Designing a minibinder against carbon monoxide dehydrogenase

The target is carbon monoxide dehydrogenase from a Deltaproteobacteria bacterium, possibly a single domain of it.

Target sequence: MIFDGKIDLDVPLQKAWDFLIDINKFSTCLPGIDEVKQIDDKTFDGMISANVGPISGKFNFRSTILESRPPEQMVVRTQGTDTVTKSTVNADMTVDLHSMSETKSQMDYKADVQIKGRLGILGDMVLRATATLILQEFTRRLRKGLGEQV

Starting binder sequence: SNSFAPAFFGSLIFVLYVLDYIYTAKKNGDKEAIKKVKEAAKKLKDPTAKKVLERAIELVEDDD

The predicted pose of the binder on its target:
Amino acid sequence: MIFDGKIDLDVPLQKAWDFLIDINKFSTCLPGIDEVKQIDDKTFDGMISANVGPISGKFNFRSTILESRPPEQMVVRTQGTDTVTKSTVNADMTVDLHSMSETKSQMDYKADVQIKGRLGILGDMVLRATATLILQEFTRRLRKGLGEQV
Amino acid sequence: SNSFAPAFFGSLIFVLYVLDYIYTAKKNGDKEAIKKVKEAAKKLKDPTAKKVLERAIELVEDDD
Repeated sequence: MIFDGKIDLDVPLQKAWDFLIDINKFSTCLPGIDEVKQIDDKTFDGMISANVGPISGKFNFRSTILESRPPEQMVVRTQGTDTVTKSTVNADMTVDLHSMSETKSQMDYKADVQIKGRLGILGDMVLRATATLILQEFTRRLRKGLGEQV
Repeated sequence: SNSFAPAFFGSLIFVLYVLDYIYTAKKNGDKEAIKKVKEAAKKLKDPTAKKVLERAIELVEDDD
């Protein structure tokens, strides 16, 4: 399943890039990454855990940087397993940044996501709607982090 | 980690967890389970996580 889009940013290209590579500035929809172990120059293992009332979840992942051309492009492959349902995620995300002016940039994203197992049964409509909600909130957070002085 | 990609996919998976839990509770007629999750979502300190979960729950509930 493919998600793509464009986000116009009121910041220079380099500032957008610096923000994207600093995950600590990205408050996620969920608590942050608990553990990260670098395997080699381009590969990271990690775990994300979160709790909402009676629900707790752990997502073990390996992320591989397939391409990094600062400050313009990053391609990341993420492979992960949730520990509760044993569902798997295989996803390639490409982010391209373009300078539109000295003060404006545009982020183009494309994610190709496959979810197999129990969580994949929820169907493409639920997956797309959920990804859209998360992208909307990430976009809002991104703009706030970059342009909070407004 | 030097990428936001893991955070995005981790968030996606966790929201799908919550939706699967609610969907199962809805099929079983377990309204108390649904209430507990909705109350927990309102108590989240992260405003982004709260908004995403509340909106995702509405999508599943509107599927009656």

The structures here are computed, so every effect on binding is a prediction and not a measurement.

What happens when the binder's first helix receives Ser11→Leu + Ile13→Thr + Leu16→Phe? Predicted affinity is lower than for the starting design. Originally, Ser11 touches the target's Ile134, Ile13 rests against its Phe59, Val89 and Leu119, and Leu16 lies among its Leu119, Leu122, Leu127 and Thr130. The mutant cannot be placed reliably, so its contacts are unknown. Threonine may be too polar for that greasy patch, or the two larger side chains may crowd it.

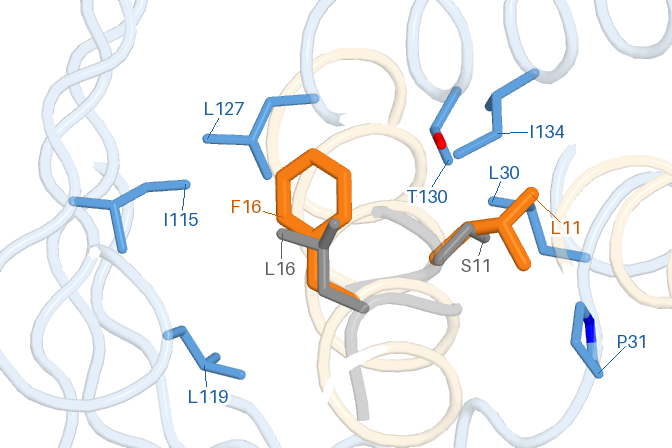
Leu16→Phe and Ser11→Leu near the target's Leu119, Leu127, Thr130 and Ile134, with old side chains gray, new ones orange and target residues blue. The close-ups each come from a single predicted structure, whose polar contacts are dashed; only those that persist from model to model count as bonds in the text.

How does the binder respond to Ala7→Val + Phe14→Val + Ala40→Trp? This mutant is expected to be a weaker binder, and the starting sequence remains the working design. Ala7 grazes the target's Phe138, Phe14 lies against its Ala50 and Val52, and Ala40 meets that same valine. Again the model finds no trustworthy pose. Tryptophan could be too bulky where alanine already reaches the target, but that is a guess.

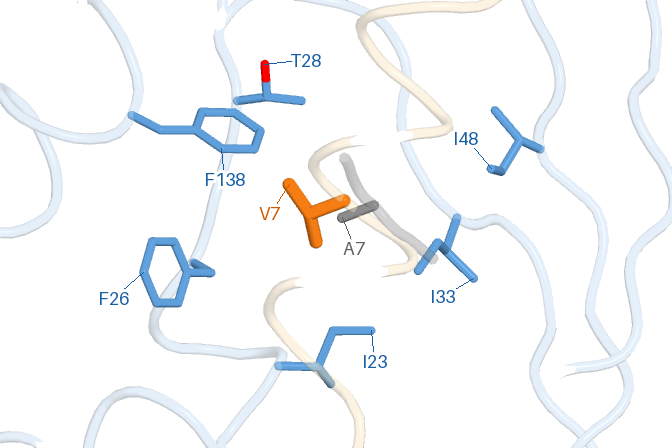
Ala7→Val with the target's Ile23, Phe26, Ile33 and Phe138.

What about Tyr21→Glu + Thr24→Gln + Asp63→Gln? Predicted affinity is much higher, and all three replacements enter the working design. Tyr21 leans on the target's Pro54 and Ile55, while Glu21 keeps only Ile55. Gln24 rests against the target's Arg118, to which threonine was hydrogen-bonded. In the third helix, Gln63 brushes the target's Met125, where aspartate had no lasting contact. Elsewhere, the binder's Phe4 and Phe8 find new hydrophobic partners. The local changes hardly explain so large a gain, which may reflect better seating of the whole binder.

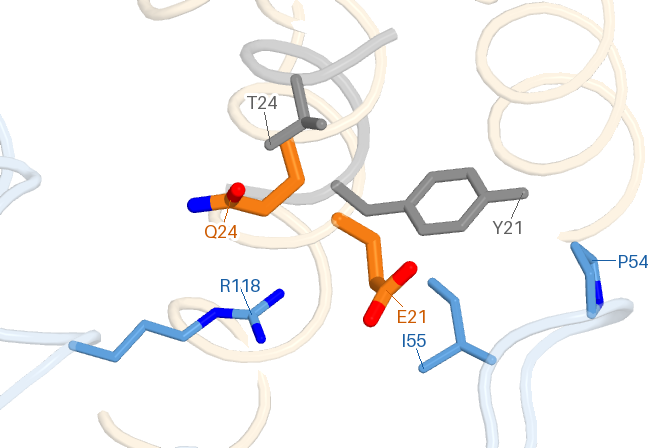
Tyr21→Glu and Thr24→Gln beside the target's Pro54, Ile55 and Arg118.

Where does Ser3→Gly + Leu12→Phe + Lys51→Ile lead? It gives a lower predicted affinity than the working design. The binder's residue 3 only skims the target in either form. Phe12 keeps leucine's contacts with the target's Leu127, Thr130, Ala131 and Ile134 and adds Ile115. In the third helix, Lys51 lies against the target's Glu137, which isoleucine scarcely reaches. Removing a positive charge beside glutamate may cost something, as may glycine's flexibility.

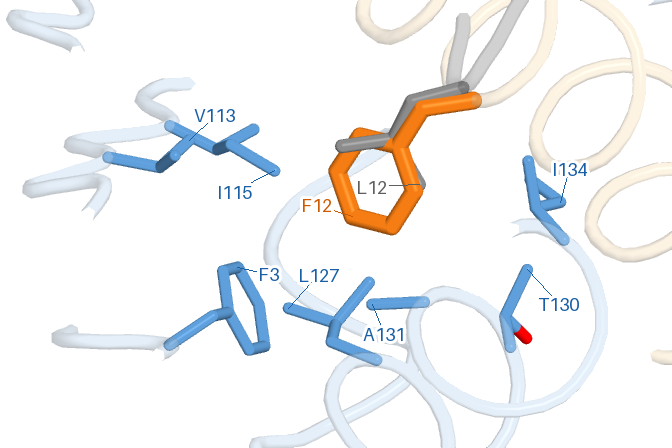
Leu12→Phe among the target's Ile115, Leu127, Thr130, Ala131 and Ile134.

Suppose the binder takes three isoleucines, Ala5→Ile + Ser11→Ile + Lys51→Ile? The result is expected to be a much weaker binder. Ile5 touches the same target residues as alanine, Val76 and Met93, and Ile51 stays against the target's Glu137 without a complementary charge. Ser11, which in the working design hydrogen-bonds to the backbone of the target's Pro31, gives way to a side chain touching its Leu30, Ile134 and Phe138. The added hydrophobic contact apparently fails to repay the lost polar interactions or possible crowding.

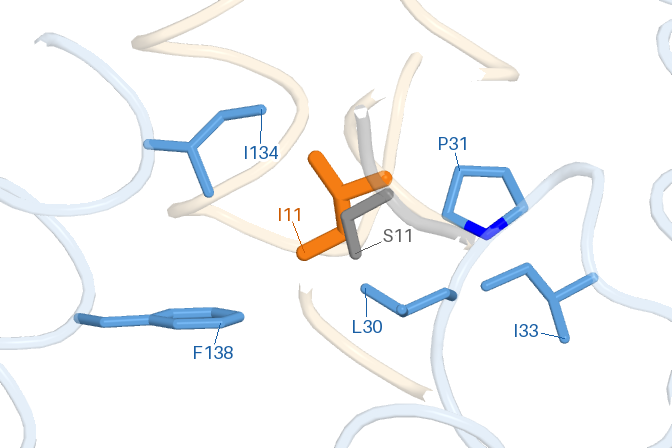
Ser11→Ile near the target's Leu30, Pro31, Ile134 and Phe138.

What is the effect of Tyr17→Val + Arg55→Met + Leu59→Pro? Predicted affinity is lower. The binder's Tyr17 spreads over the target's Ala50, Gly57, Lys58, Phe59 and Thr85, hydrogen-bonding to Asp82 and the Lys58 backbone. Valine touches the target's Asp82, Val84 and Leu119 but can make neither bond. Met55 keeps arginine's contact with the target's Leu133, while Pro59 loses leucine's hold on Ala129 and Leu133. Both the missing tyrosine and a proline within the third helix are plausible causes.

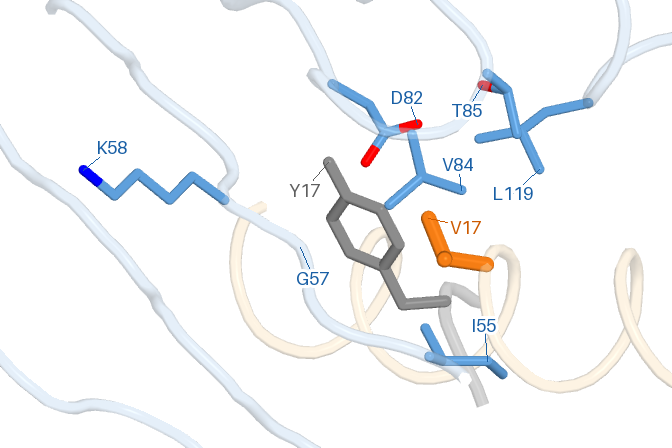
Tyr17→Val with the target's Gly57, Lys58, Asp82, Val84 and Leu119.

How does Leu19→Trp + Glu21→Asp + Val52→Ile fare? A far weaker binder is expected. In the working design, Leu19 lightly touches the target's Leu122, Val126 and Thr130, Glu21 meets its Ile55, and Val52 fits against its Pro31, Ile134 and Glu137. No dependable pose emerges for the mutant, so contacts cannot explain the drop. Tryptophan adds considerable bulk, and aspartate suits a helix less well than glutamate, either of which might contribute.

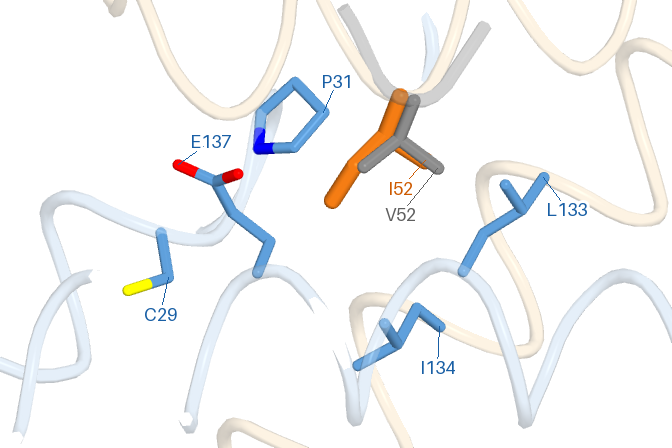
The binder's Val52→Ile beside the target's Pro31, Leu133, Ile134 and Glu137.

What follows from Pro6→Glu + Gly10→Ser + Phe14→Gln, all in the first helix? Predicted affinity is higher, and these replacements join the working design. Pro6 lies against the target's Phe61, Ser63 and Val76, whereas Glu6 meets its Phe44 and hydrogen-bonds to Ser63. Ser10 settles against the target's Ile33 and Ile48, which glycine hardly reached. Gln14 gives up phenylalanine's broad contact, only grazing the target's Ile48 and Ser49. The binder's Asn2 also gains a backbone hydrogen bond with the target's Ile23. New bonds and a steadier helix may both help, though no single replacement can take the credit.

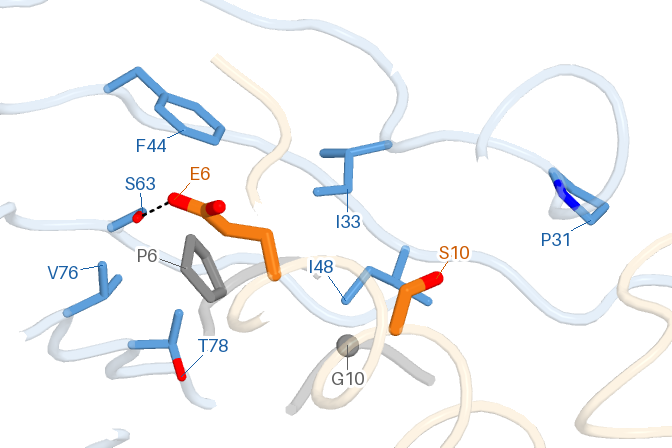
Pro6→Glu and Gly10→Ser with the target's Ile33, Phe44, Ile48 and Ser63.

What does Ala5→Ile + Ala56→Ser + Val60→Leu do to this design? It is expected to make a weaker binder. Ile5 adds the target's Val95 to alanine's partners, Val76 and Met93. Ser56 remains just within reach of the target's Thr130 and Leu133, and Leu60 keeps valine's contact with its Leu122. However, the binder shifts, and its Glu6 slips off the target's Phe44 and Ser63. Extra bulk at position 5 may be disturbing the neighboring fit.

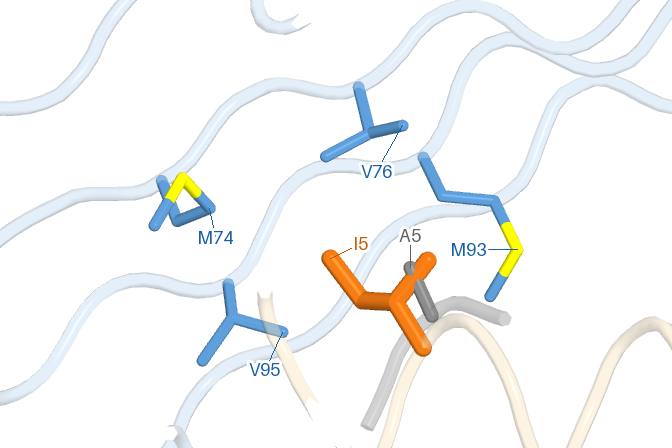
Ala5→Ile among the target's Met74, Val76, Met93 and Val95.

And Ala5→Val + Glu6→Lys + Leu19→Phe? Predicted affinity is far lower. Val5 finds no partners beyond alanine's. Lys6 abandons the target's Phe44 and Ser63 for Val36 and a salt bridge with Asp34. Phe19 keeps the target's Leu122 but trades Thr130 for Met125 and Val126. The pose moves, and the binder's Asn2 loses its backbone bond. A new salt bridge, it seems, need not make up for a disturbed fit.

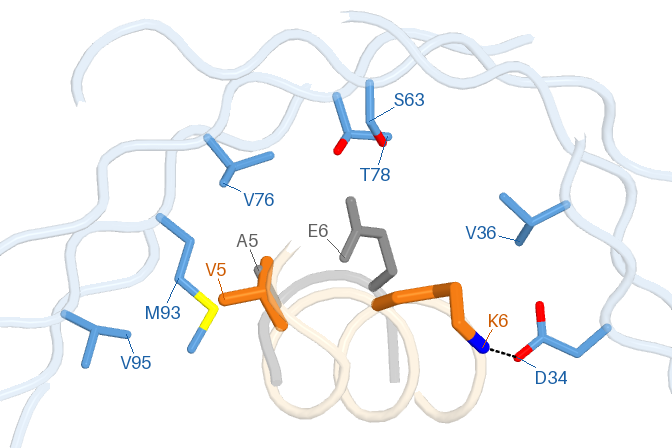
Glu6→Lys and Ala5→Val near the target's Asp34, Val36, Ser63, Val76 and Met93.

What comes of Ser1→Leu + Ser3→Ile + Ala5→Tyr at the binder's N-terminus? This mutant is expected to be a much weaker binder. Leu1 adds the target's Ile23 to serine's contact with Phe44. Ile3 reaches the target's Lys25 and Phe26 and forms a backbone bond with Leu20, where serine made only glancing contact. Tyr5 extends beyond alanine's site to hydrogen-bond with the target's Thr78 and Ala91 backbone. Yet the binder's Asn2 and Phe4 lose their backbone bonds to the target's Ile23 and Leu20, suggesting that the larger side chains displace this segment.

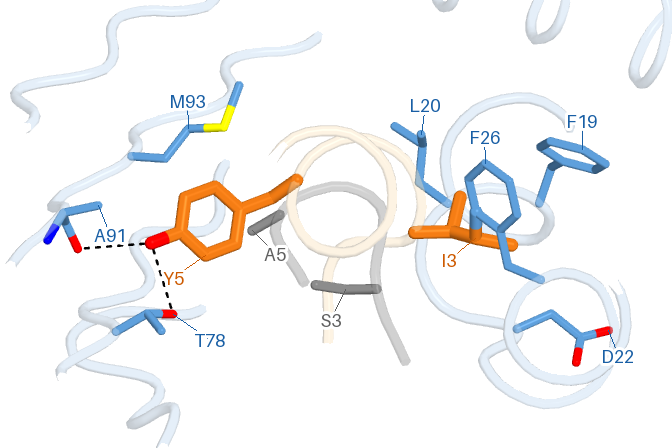
Ala5→Tyr and Ser3→Ile with the target's Leu20, Phe26, Thr78, Ala91 and Met93.

How about Asn2→Ala + Val18→Thr + Val37→Tyr? Here predicted affinity is much lower. Ala2 touches the target's Val76 and lacks asparagine's backbone bond to Ile23. Both valines originally meet the target's Ile55. Thr18 stays there, bringing a hydroxyl to a nonpolar neighbor, while Tyr37 in the second helix contacts the target's Pro54 instead. The binder shifts, and its Phe4 also loses its backbone bond. Since alanine has the same backbone groups as asparagine, the bond at position 2 is probably lost through a change in conformation.

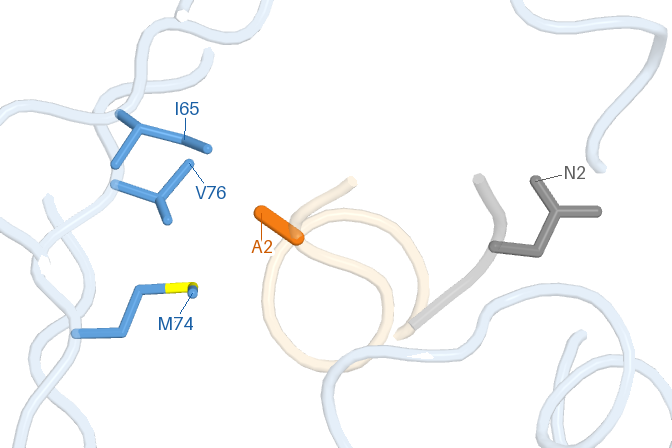
Asn2→Ala near the target's Ile65, Met74 and Val76, with the old binder laid onto the new pose.

What should we expect from Asp20→Val + Pro47→Phe + Arg55→Tyr? The model points to a far weaker binder. Val20 retains contact with the target's Arg118 and Leu119 and adds Ile121 and Leu122, but forfeits aspartate's salt bridge with Arg118. Phe47 has no lasting partner, whereas proline rests against the target's Arg141. Tyr55 simply takes over arginine's contact with the target's Leu133. Losing the charge pair is a likely part of the cost.

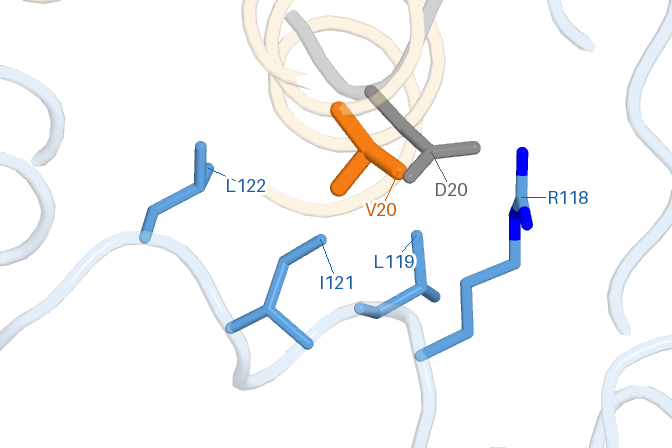
Asp20→Val beside the target's Arg118, Leu119, Ile121 and Leu122.

What if the replacements are Ala5→Glu + Lys51→Ile + Glu54→Leu? Predicted affinity is sharply lower. Glu5 sits among the target's Met74, Val76, Met93 and Val95, nonpolar residues that offer nothing to balance its charge. Ile51 loses lysine's contact with the target's Glu137, and the binder's residue 54 stays clear of the target in both forms. Burying a carboxylate in alanine's greasy niche is probably expensive.

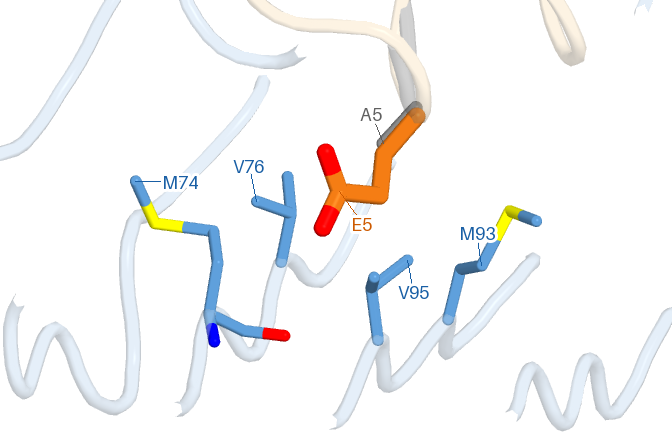
Ala5→Glu surrounded by the target's Met74, Val76, Met93 and Val95.

How does the binder do with Leu16→Met + Asp20→Gln + Gln24→Asp? It is expected to be a weaker binder. Met16 keeps leucine's contact with the target's Ile115 and adds Leu119, Leu122 and Leu127. Gln20 still touches the target's Arg118, but the salt bridge passes to Asp24, a helical turn away. Meanwhile, the binder's Glu6 loses its bond to the target's Ser63 and approaches the like-charged Asp34. The relocated bridge may be a poor substitute, or the distant disturbance may be responsible.

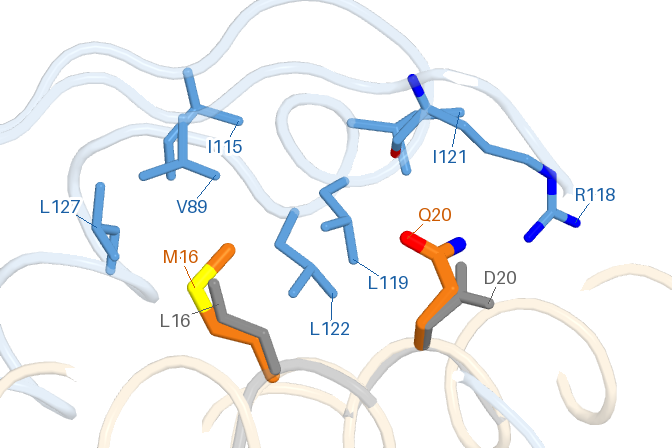
Leu16→Met and Asp20→Gln with the target's Ile115, Arg118, Leu119, Leu122 and Leu127.

What results from Ser1→Glu + Phe4→Asn + Ala5→Leu? Predicted affinity is much lower. In the working design, Ser1 touches the target's Phe44, Phe4 nestles among its Leu20, Met93, Met107 and Phe138, and Ala5 meets its Val76 and Met93. The mutant's placement is too uncertain to interpret. Small, polar asparagine would presumably fill the phenylalanine's pocket poorly, while leucine again enlarges position 5.

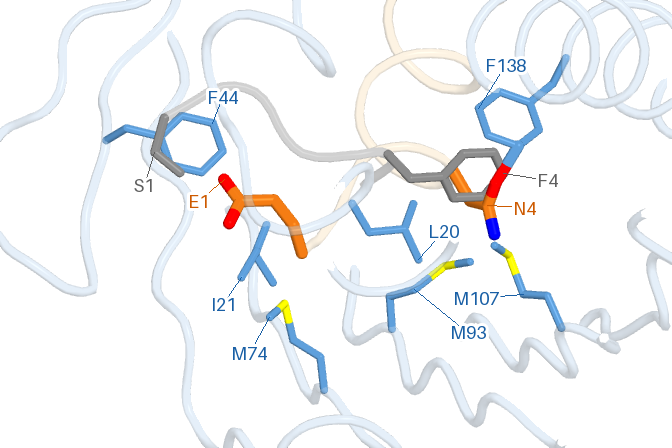
Phe4→Asn and Ser1→Glu near the target's Leu20, Phe44, Met93, Met107 and Phe138.

What happens with Tyr17→Phe + Asp46→Asn + Pro47→Glu? The mutant is expected to be a much weaker binder. Phe17 preserves most of tyrosine's ring contacts but loses the hydrogen bonds to the target's Asp82 and Lys58 backbone. Asn46 leaves the target's Pro31 and only skims Arg141, while Glu47 loses proline's contact with that arginine. The backbone bonds of the binder's Asn2 and Phe4 also disappear. As with valine at position 17, the missing hydroxyl is a reasonable suspect, though it is never removed alone.

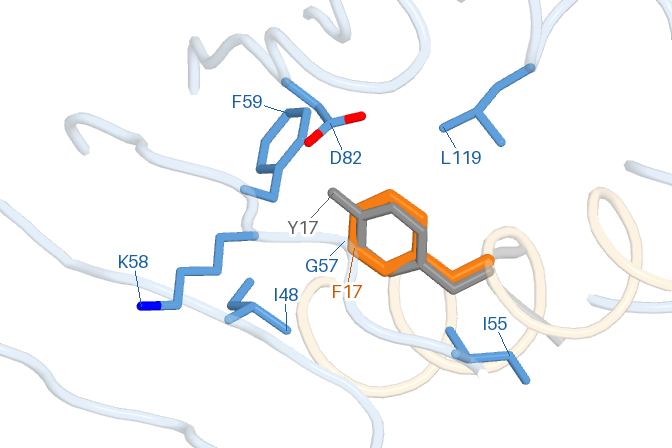
Tyr17→Phe with the target's Gly57, Lys58, Phe59, Asp82 and Leu119.

The best design overall carries Pro6→Glu + Gly10→Ser + Phe14→Gln + Tyr21→Glu + Thr24→Gln + Asp63→Gln. Its interface is modeled with confidence, and its predicted affinity is far higher than at the start.

Final binder sequence: SNSFAEAFFSSLIQVLYVLDEIYQAKKNGDKEAIKKVKEAAKKLKDPTAKKVLERAIELVEDQD

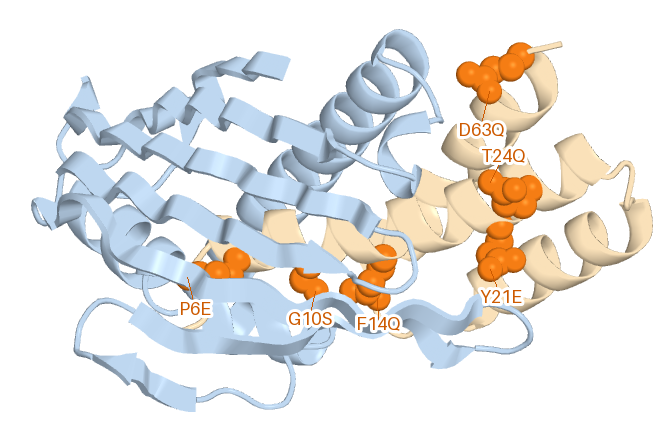
The final complex, with the target pale blue, the binder pale orange and side chains that differ from the start as orange spheres.

For this target, the predictions favor a first helix with a hydrophobic core of contacts. The binder's Phe4, Phe8 and Phe9 occupy a surface that includes the target's Phe59, Phe61, Met93 and Phe138, supported by aliphatic side chains at binder positions 12, 13 and 16. The second helix covers the target's Val52 and Ile55, and the third lies along its Leu133, Ile134 and Glu137.

The favored polar groups have specific partners: the binder's Glu6 with the target's Ser63, Tyr17 with Asp82 and the Lys58 backbone, and Asp20 with Arg118. The predictions also favor keeping the binder's N-terminal backbone bonds, small residues at positions 5 and 11, proline at 47 and lysine at 51. They argue against bulk or charge at position 5, where every alternative to alanine appears in a mutant with lower predicted affinity, and against adding hydrophobic contact at the expense of polar pairings. Because the replacements always come in groups, each of these preferences remains an inference.